Biochemist: This site on MraZ, a transcriptional regulator from Frankia casuarinae, mixes greasy helical surface, charged side chains and a loop with exposed backbone. How can a 74-residue minibinder pay for stripping water from all three?

Target sequence: MFLGSHAPRLDDKGRLTLPAKFRDELEGGLVITKGQERCLYVFPMAEFTRISESLRTVPVTAKALRDYSRVFFSSAADDVPDRQGRITVPAPLRSYAGLMRDCVVNGANTRIEIWDAQRWQAYLESQEESFAELSEEVLPGVI

Starting binder: SEEELREVREQYALSEAYLVELKEALEAAEESDGGSEDAIAALEEAIFSQISGLGFISDFMAMVLKKILREEAQ

Here is the predicted structure of the unmutated complex.
């Protein structure tokens, strides 16, 4: 389970240091791919493999899901954190997510997300107003 | 589109039905007492994989739904 937020810097070789808290779950390897909202998703290899095996077992018949899955898997790159806990973000994925030097690494429960720091700040600010309003409207009437 | 959402919901239901089959098979293997430890472990891993896959499909359905709602708000 991945929780919290950290603000590492991307070096000139496209590497960033993962928070120490996240490294133990990623020692067996990880997969980086395209995420929604122009971020990157990072999965433990075991979790990515589980998703892959599930989609192989029950064949994907919905065209929209198949198209989405094709991009998701074809963009994926595997890695293992180095001795300093750094991962390498391939140039195509850095370009997709608009990563500059300052990044944010977020825990998102079963995955990690990597965002450009400025884009994360803008996204978070835009969503906090909706979050506060949604909680008031949803929790009293829905739960 | 709403057709896309319907098709993905059908996909989710198929994957969920398979998860139910796996849980039933695990229960049967555990009840037989002679169930192989290897067979039980394989069923447990298949269940974990199916849960992860359902999560993937569910995330995609949420994205399709958000798209539909944005289009209707315009």
């Amino acid at each position: 389970m991945f929780l919290g937020s950290h603000a590492p810097r991307l070096d000139d070789k496209g590497r960033l240091t993962l928070p120490a808290k996240f490294r133990d779950e990623l020692e067996g390897g990880l997969v980086i791919t395209k995420g929604q909202e122009r971020c990157l998703y990072v999965f433990p290899m075991a979790e990515f493999t589980r998703i892959s095996e599930s989609l192989r077992t029950v064949p994907v018949t919905a065209k929209a899901l198949r198209d989405y899955s094709r991009v998701f898997f074809s963009s994926a790159a595997d890695d293992v954190p180095d001795r300093q806990g750094r991962i390498t973000v391939p140039a195509p994925l850095r370009s997709y997510a608009g990563l500059m030097r300052d990044c944010v690494v977020n825990g998102a429960n079963t995955r990690i997300e990597i965002w450009d720091a400025q884009r994360w700040q803008a996204y978070l600010e835009s969503q906090e107003e909706s979050f506060a309003e949604l909680s008031e409207e949803v929790l009293p009437g829905v739960i | 589109s709403e057709e896309e959402l319907r098709e993905v919901r059908e996909q989710y239901a198929l994957s969920e039905a398979y998860l139910v089959e796996l849980k039933e098979a695990l229960e049967a293997a555990e009840e037989s007492d002679g169930g192989s430890e290897d067979a039980i472990a394989a069923l447990e891993e298949a269940i974990f994989s199916q849960i992860s896959g359902l999560g993937f499909i569910s995330d995609f359905m949420a994205m399709v739904l958000k798209k539909i709602l944005r289009e209707e708000a315009q």

Structural biologist: I can answer only from predictions: every structure and binding effect here is computed, not measured.

Biochemist: Round one puts Gln11→Asn and Ser15→Phe into the binder's first helix. Gln11 hydrogen-bonds to the target's loop backbone at Pro59, Thr61 and Ala62, while Ser15 grazes target Val58.

Structural biologist: The variant is predicted to bind much worse. No reliable bound arrangement emerges, so contacts cannot explain why.

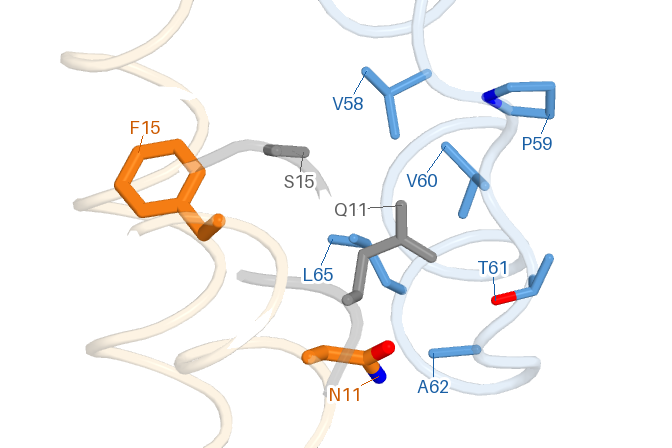
Gln11→Asn and Ser15→Phe overlaid on the starting pose near target Val58 to Ala62, with old side chains gray, new ones orange and target residues blue. The close-ups each come from a single predicted structure, whose polar contacts are dashed; some don't hold up in repeat predictions, and the text doesn't count them.

Biochemist: Round two combines Gln11→Phe, Phe48→Glu, Ser52→Glu and Phe56→Met. Gln11 holds the loop, Phe48 meets target Arg50, Ser52 hydrogen-bonds to target Glu47, and Phe56 nestles among target Ile51, Leu55, Leu65, Tyr68 and Phe72.

Structural biologist: Predicted affinity decreases sharply, again without a trustworthy pose. Lost hydrogen bonds, repulsion from target Glu47 or poorer hydrophobic filling could each contribute.

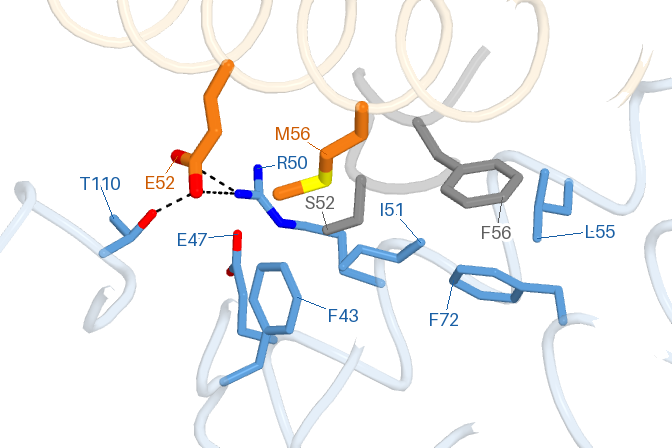
Phe56→Met and Ser52→Glu with target Glu47, Ile51, Leu55 and Phe72.

Biochemist: Round three brings Glu4→His, Tyr18→Phe, Gly53→Tyr and Phe60→Leu. In order, the originals touch the target at Ala64; Thr57 and Val58; Ile51 and Ser54, faintly; and Ala64, Leu65 and Tyr68.

Structural biologist: Together they are predicted to be very damaging. His4 and Leu60 keep their partners, Phe18 loses target Thr57, and Tyr53 presses against target Ser54, Leu55 and Val58. Crowding where glycine sat is one possible cause.

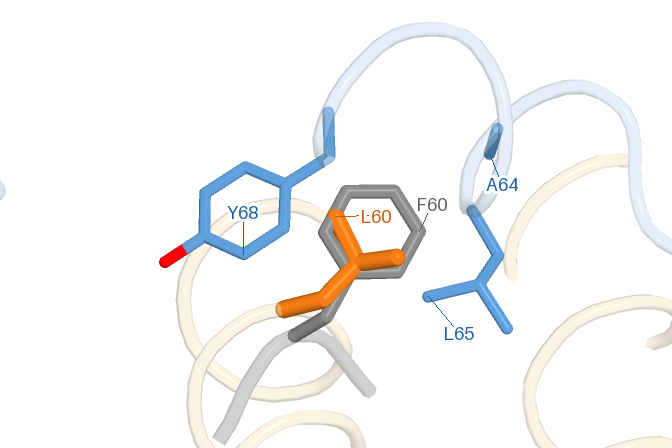
Phe60→Leu beside target Ala64, Leu65 and Tyr68.

Biochemist: What about round four, Ser49→Ala and Gly55→Arg in the second helix? Ser49 rests against target Arg50, and Gly55 has no lasting partner.

Structural biologist: Predicted affinity increases, and both carry forward. Ala49 still meets target Arg50, while Arg55 forms a salt bridge with target Glu47 and touches target Thr110. That charge pair plausibly helps, though neither substitution is tested alone.

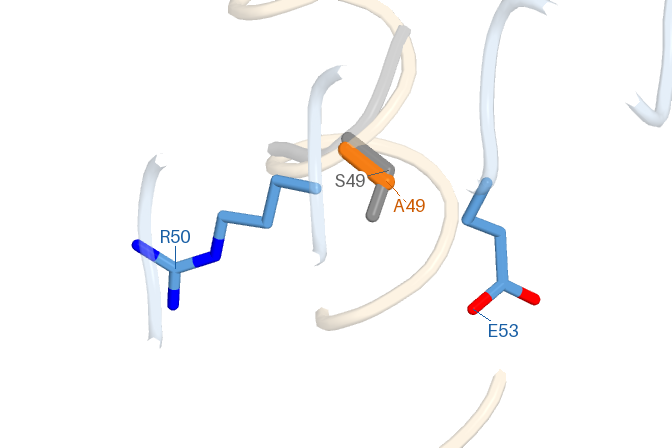
Ser49→Ala near target Arg50 and Glu53.

Biochemist: Round five applies Phe48→Ala and Met63→Gly. Phe48 lies against target Arg50, and Met63 against target Gln36 and Tyr68.

Structural biologist: This is predicted to bind better and becomes the best design so far. Both positions keep only faint contact, but binder Asp59 gains a backbone hydrogen bond with target Gln36. Less bulk may let the helix settle differently.

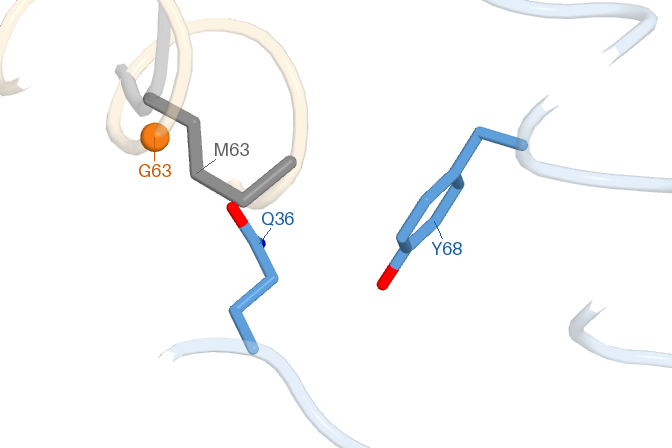
Met63→Gly beside target Gln36 and Tyr68.

Biochemist: Round six pairs Ser15→Phe with Lys66→Arg. Ser15 skims target Val58, and Lys66 skims target Glu37 and Tyr123.

Structural biologist: Predicted affinity is about unchanged, so neither is kept. Phe15 covers target Ser54, Leu55 and Val58, and Arg66 bonds with target Gln36 and Glu37. Extra contacts evidently need not bring a gain.

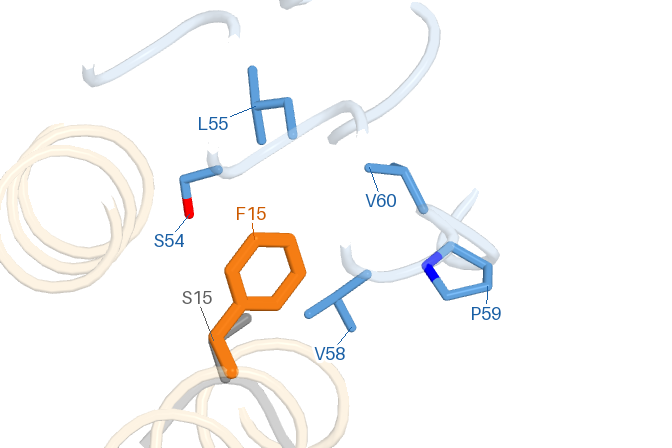
Ser15→Phe with target Ser54, Leu55 and Val58.

Biochemist: Round seven repeats Ser15→Phe, near target Val58, with Glu37→Pro at a binder position outside the interface.

Structural biologist: The pair is predicted to be tolerated, without benefit, and is dropped. Phe15 covers the same patch, and Pro37 finds no partner.

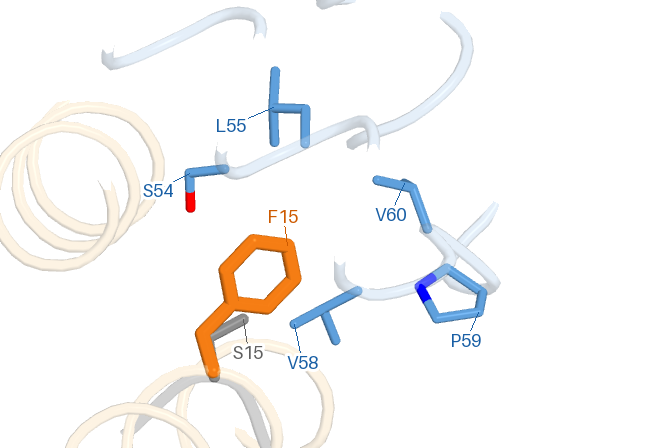
Ser15→Phe facing target Ser54, Leu55 and Val58 to Val60.

Biochemist: Round eight tries Glu7→Leu, Ala48→Glu, Ser52→Val and Gly53→Ser. Ser52 hydrogen-bonds to target Glu47. The others brush the target, in order, at Ala62 and Lys63; Arg50; and Ile51 and Ser54.

Structural biologist: Predicted affinity decreases greatly. Val52 cannot make serine's hydrogen bond, and it and Ser53 lean on target Ser54. Binder Tyr18 loses the loop, and binder Glu45 its salt bridge to target Arg50, suggesting that added bulk displaces the binder.

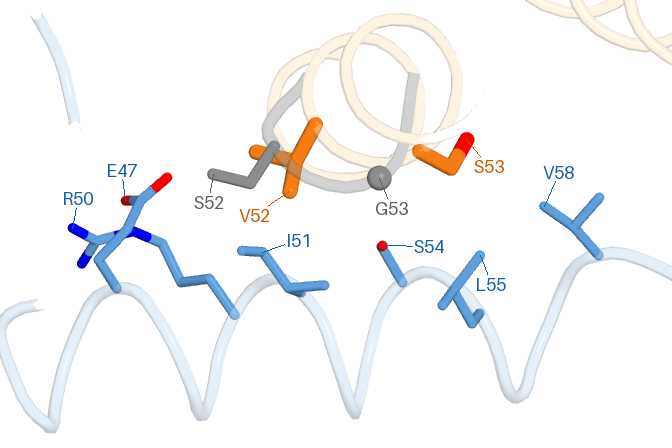
Ser52→Val and Gly53→Ser near target Glu47, Arg50, Ile51 and Ser54.

Biochemist: In round nine, Leu14→Lys changes a residue grazing target Val58, and Glu45→Tyr changes the salt-bridge partner of target Arg50.

Structural biologist: Predicted affinity holds level, and neither is adopted. Lys14 stays peripheral. Tyr45 lies against the arginine, perhaps compensating for the lost charge pair.

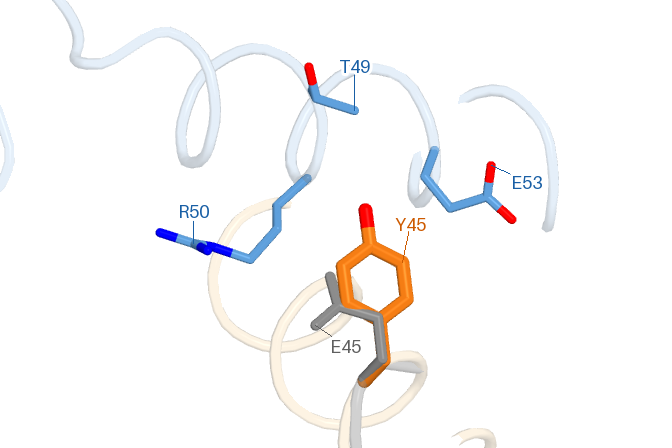
Glu45→Tyr beside target Thr49, Arg50 and Glu53.

Biochemist: Round ten has Glu7→Phe and Ala49→Arg. Glu7 lightly contacts target Ala62 and Lys63, and Ala49 sits against target Arg50.

Structural biologist: It is predicted to bind worse. Arg49 gains a salt bridge with target Glu53, but binder Gln11 loses its hydrogen bond to target Ala62 and its contacts with target Val60 and Leu65. The loosened loop may outweigh the new pairing.

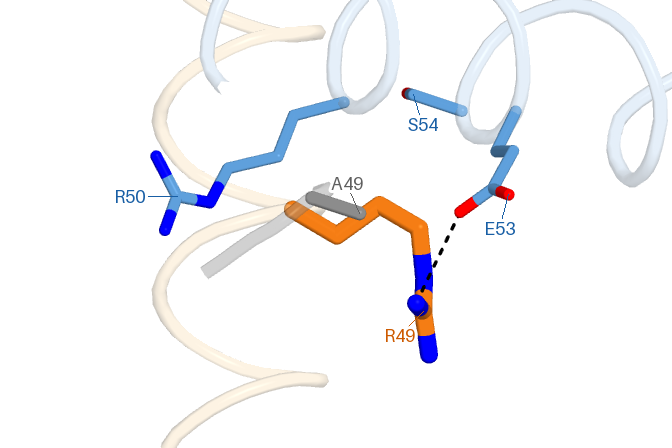
Ala49→Arg among target Arg50, Glu53 and Ser54.

Biochemist: And round eleven, Glu4→Lys with Arg70→Ala? Glu4 touches target Ala64, and Arg70 forms a salt bridge with target Glu37.

Structural biologist: They are predicted to be tolerated, leaving the best design so far unchanged. Lys4 keeps the contact and Ala70 loses the bridge, which may be worth little at the watery rim.

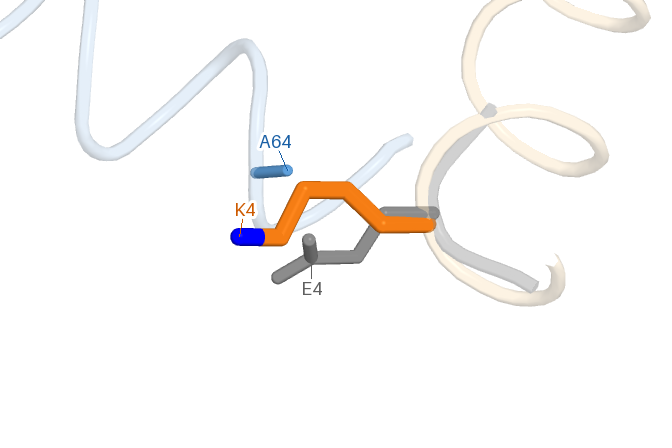
Glu4→Lys next to target Ala64.

Biochemist: Round twelve makes Tyr18→His and Ser52→Tyr. Tyr18 rests on target Thr57 and Val58, while Ser52 meets target Glu47 and Arg50.

Structural biologist: The result is predicted to bind far worse. Both new residues keep those partners, even the hydrogen bond to target Glu47, so contacts do not explain it. Tyrosine may be too large at position 52.

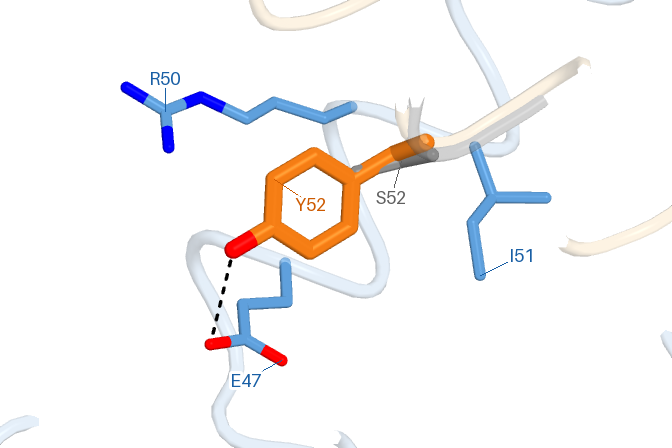
Ser52→Tyr with target Glu47, Arg50 and Ile51.

Biochemist: Round thirteen combines Gln11→Asn, Ser15→Phe, Gly34→Ser and Phe60→Leu. Gln11 bonds to the target loop, Ser15 skims it, Gly34 lies off the interface, and Phe60 touches target Ala64, Leu65 and Tyr68.

Structural biologist: The set is predicted to be advantageous, and all four carry forward. Asn11 keeps the loop hydrogen bonds and adds close contact with target Thr61 and Ala62. Phe15 covers target Ser54, Leu55 and Val58, Leu60 retains target Leu65 and Tyr68, and Ser34 has no partner. Three of these substitutions appeared in rounds one or three, so their effect seems to depend on the surrounding sequence.

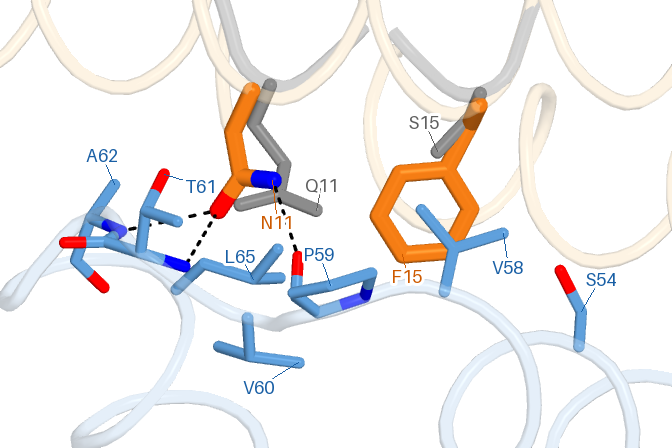
Gln11→Asn and Ser15→Phe along target Ser54 and Val58 to Ala62.

Biochemist: Round fourteen introduces Leu14→Gln and Glu16→Gln. Leu14 brushes target Val58, Pro59 and Thr61, and Glu16 has no regular contact.

Structural biologist: Predicted affinity hardly moves, and neither stays. Gln14 brushes the same residues and Gln16 remains free, as suits peripheral positions.

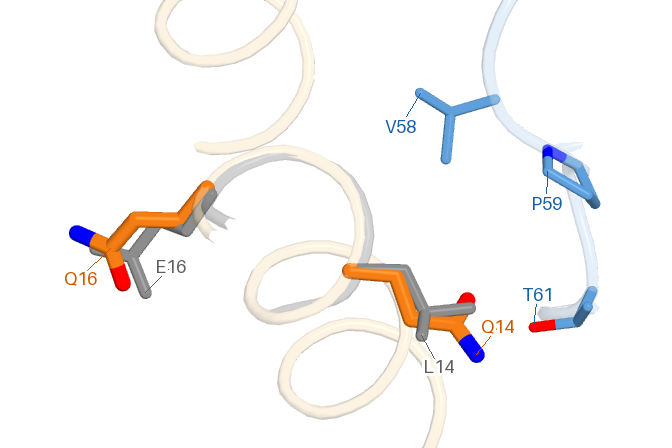
Leu14→Gln and Glu16→Gln with target Val58, Pro59 and Thr61.

Biochemist: Round fifteen tries Asn11→Gln, Phe15→Trp, Ala28→Arg and Glu37→Pro. The first two positions engage the target's loop and adjoining helix, and the others lie outside the interface.

Structural biologist: Predicted affinity decreases. Gln11 keeps the hydrogen bonds with less packing, and Trp15 also reaches target Pro59. Binder Glu45 and Gln50 lose their bonds to target Arg50 and Ser54, so the larger side chains may shift the binder.

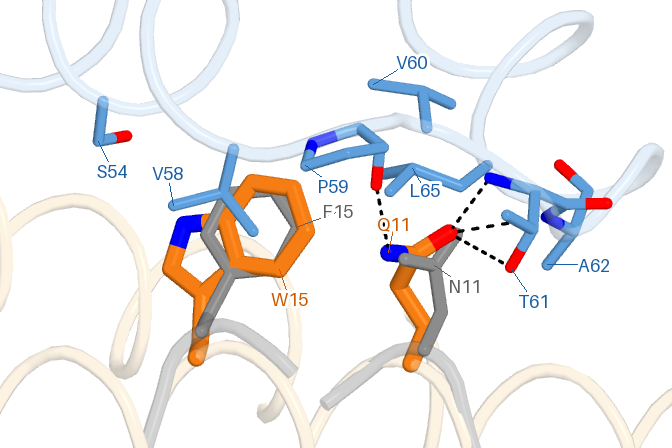
Asn11→Gln and Phe15→Trp near target Ser54 and Val58 to Ala62.

Biochemist: Round sixteen has Gln50→Thr and Leu60→Val. Gln50 hydrogen-bonds to target Ser54, and Leu60 contacts target Leu65 and Tyr68.

Structural biologist: The pair is predicted to be tolerated but is not retained. Thr50 loses the hydrogen bond, apparently cheaply, and Val60 keeps both hydrophobic partners.

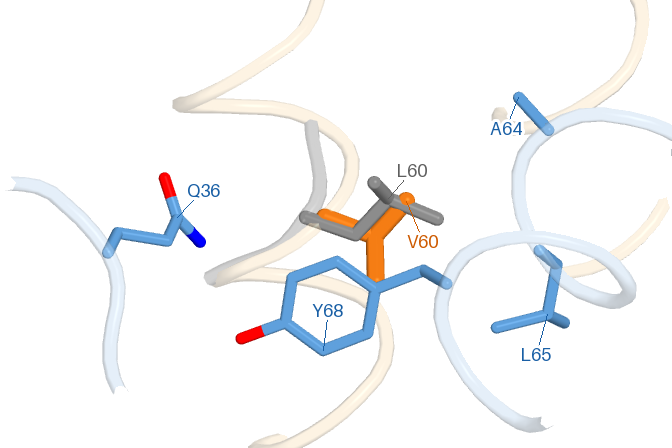
Leu60→Val beside target Leu65 and Tyr68.

Biochemist: Which design is best overall?

Structural biologist: The one from round thirteen, predicted to bind far better than the start. It carries Gln11→Asn, Ser15→Phe, Gly34→Ser, Phe48→Ala, Ser49→Ala, Gly55→Arg, Phe60→Leu and Met63→Gly.

Final binder: SEEELREVRENYALFEAYLVELKEALEAAEESDSGSEDAIAALEEAIAAQISGLRFISDLMAGVLKKILREEAQ

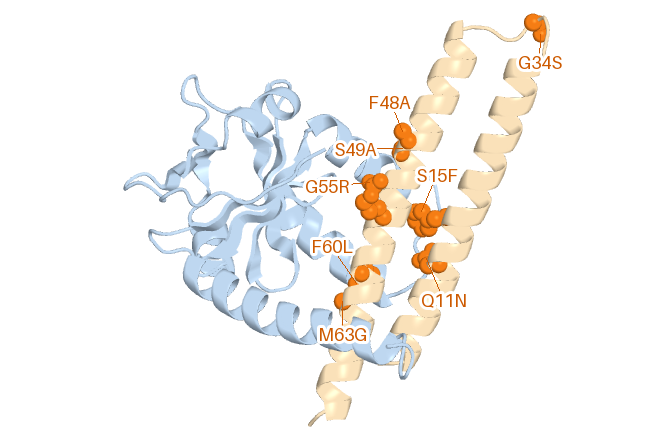
The final complex, with the target pale blue, the binder pale orange and side chains that differ from the start as orange spheres.

Biochemist: So what does this target want from a binder?

Structural biologist: The predictions favor an amide at binder position 11 to hydrogen-bond with the target's loop backbone, with aromatics at 15 and 18 around target Val58. On the second helix, they favor Phe56 in the hydrophobic patch and a nonpolar side chain at 60 against target Leu65 and Tyr68. Around that core, binder Ser52 and Arg55 pair with target Glu47, and binder Asp59 with target Arg111 and Gln36. Small residues suit binder positions 48, 49 and 63, while the salt bridges from 45 and 70 seem dispensable.

The predictions argue against enlarging binder Ser52 or Gly53, since every variant that does so is predicted to bind far worse, and against loosening the hold on the loop. All substitutions come in groups, so these preferences are inferences that may shift with the rest of the sequence.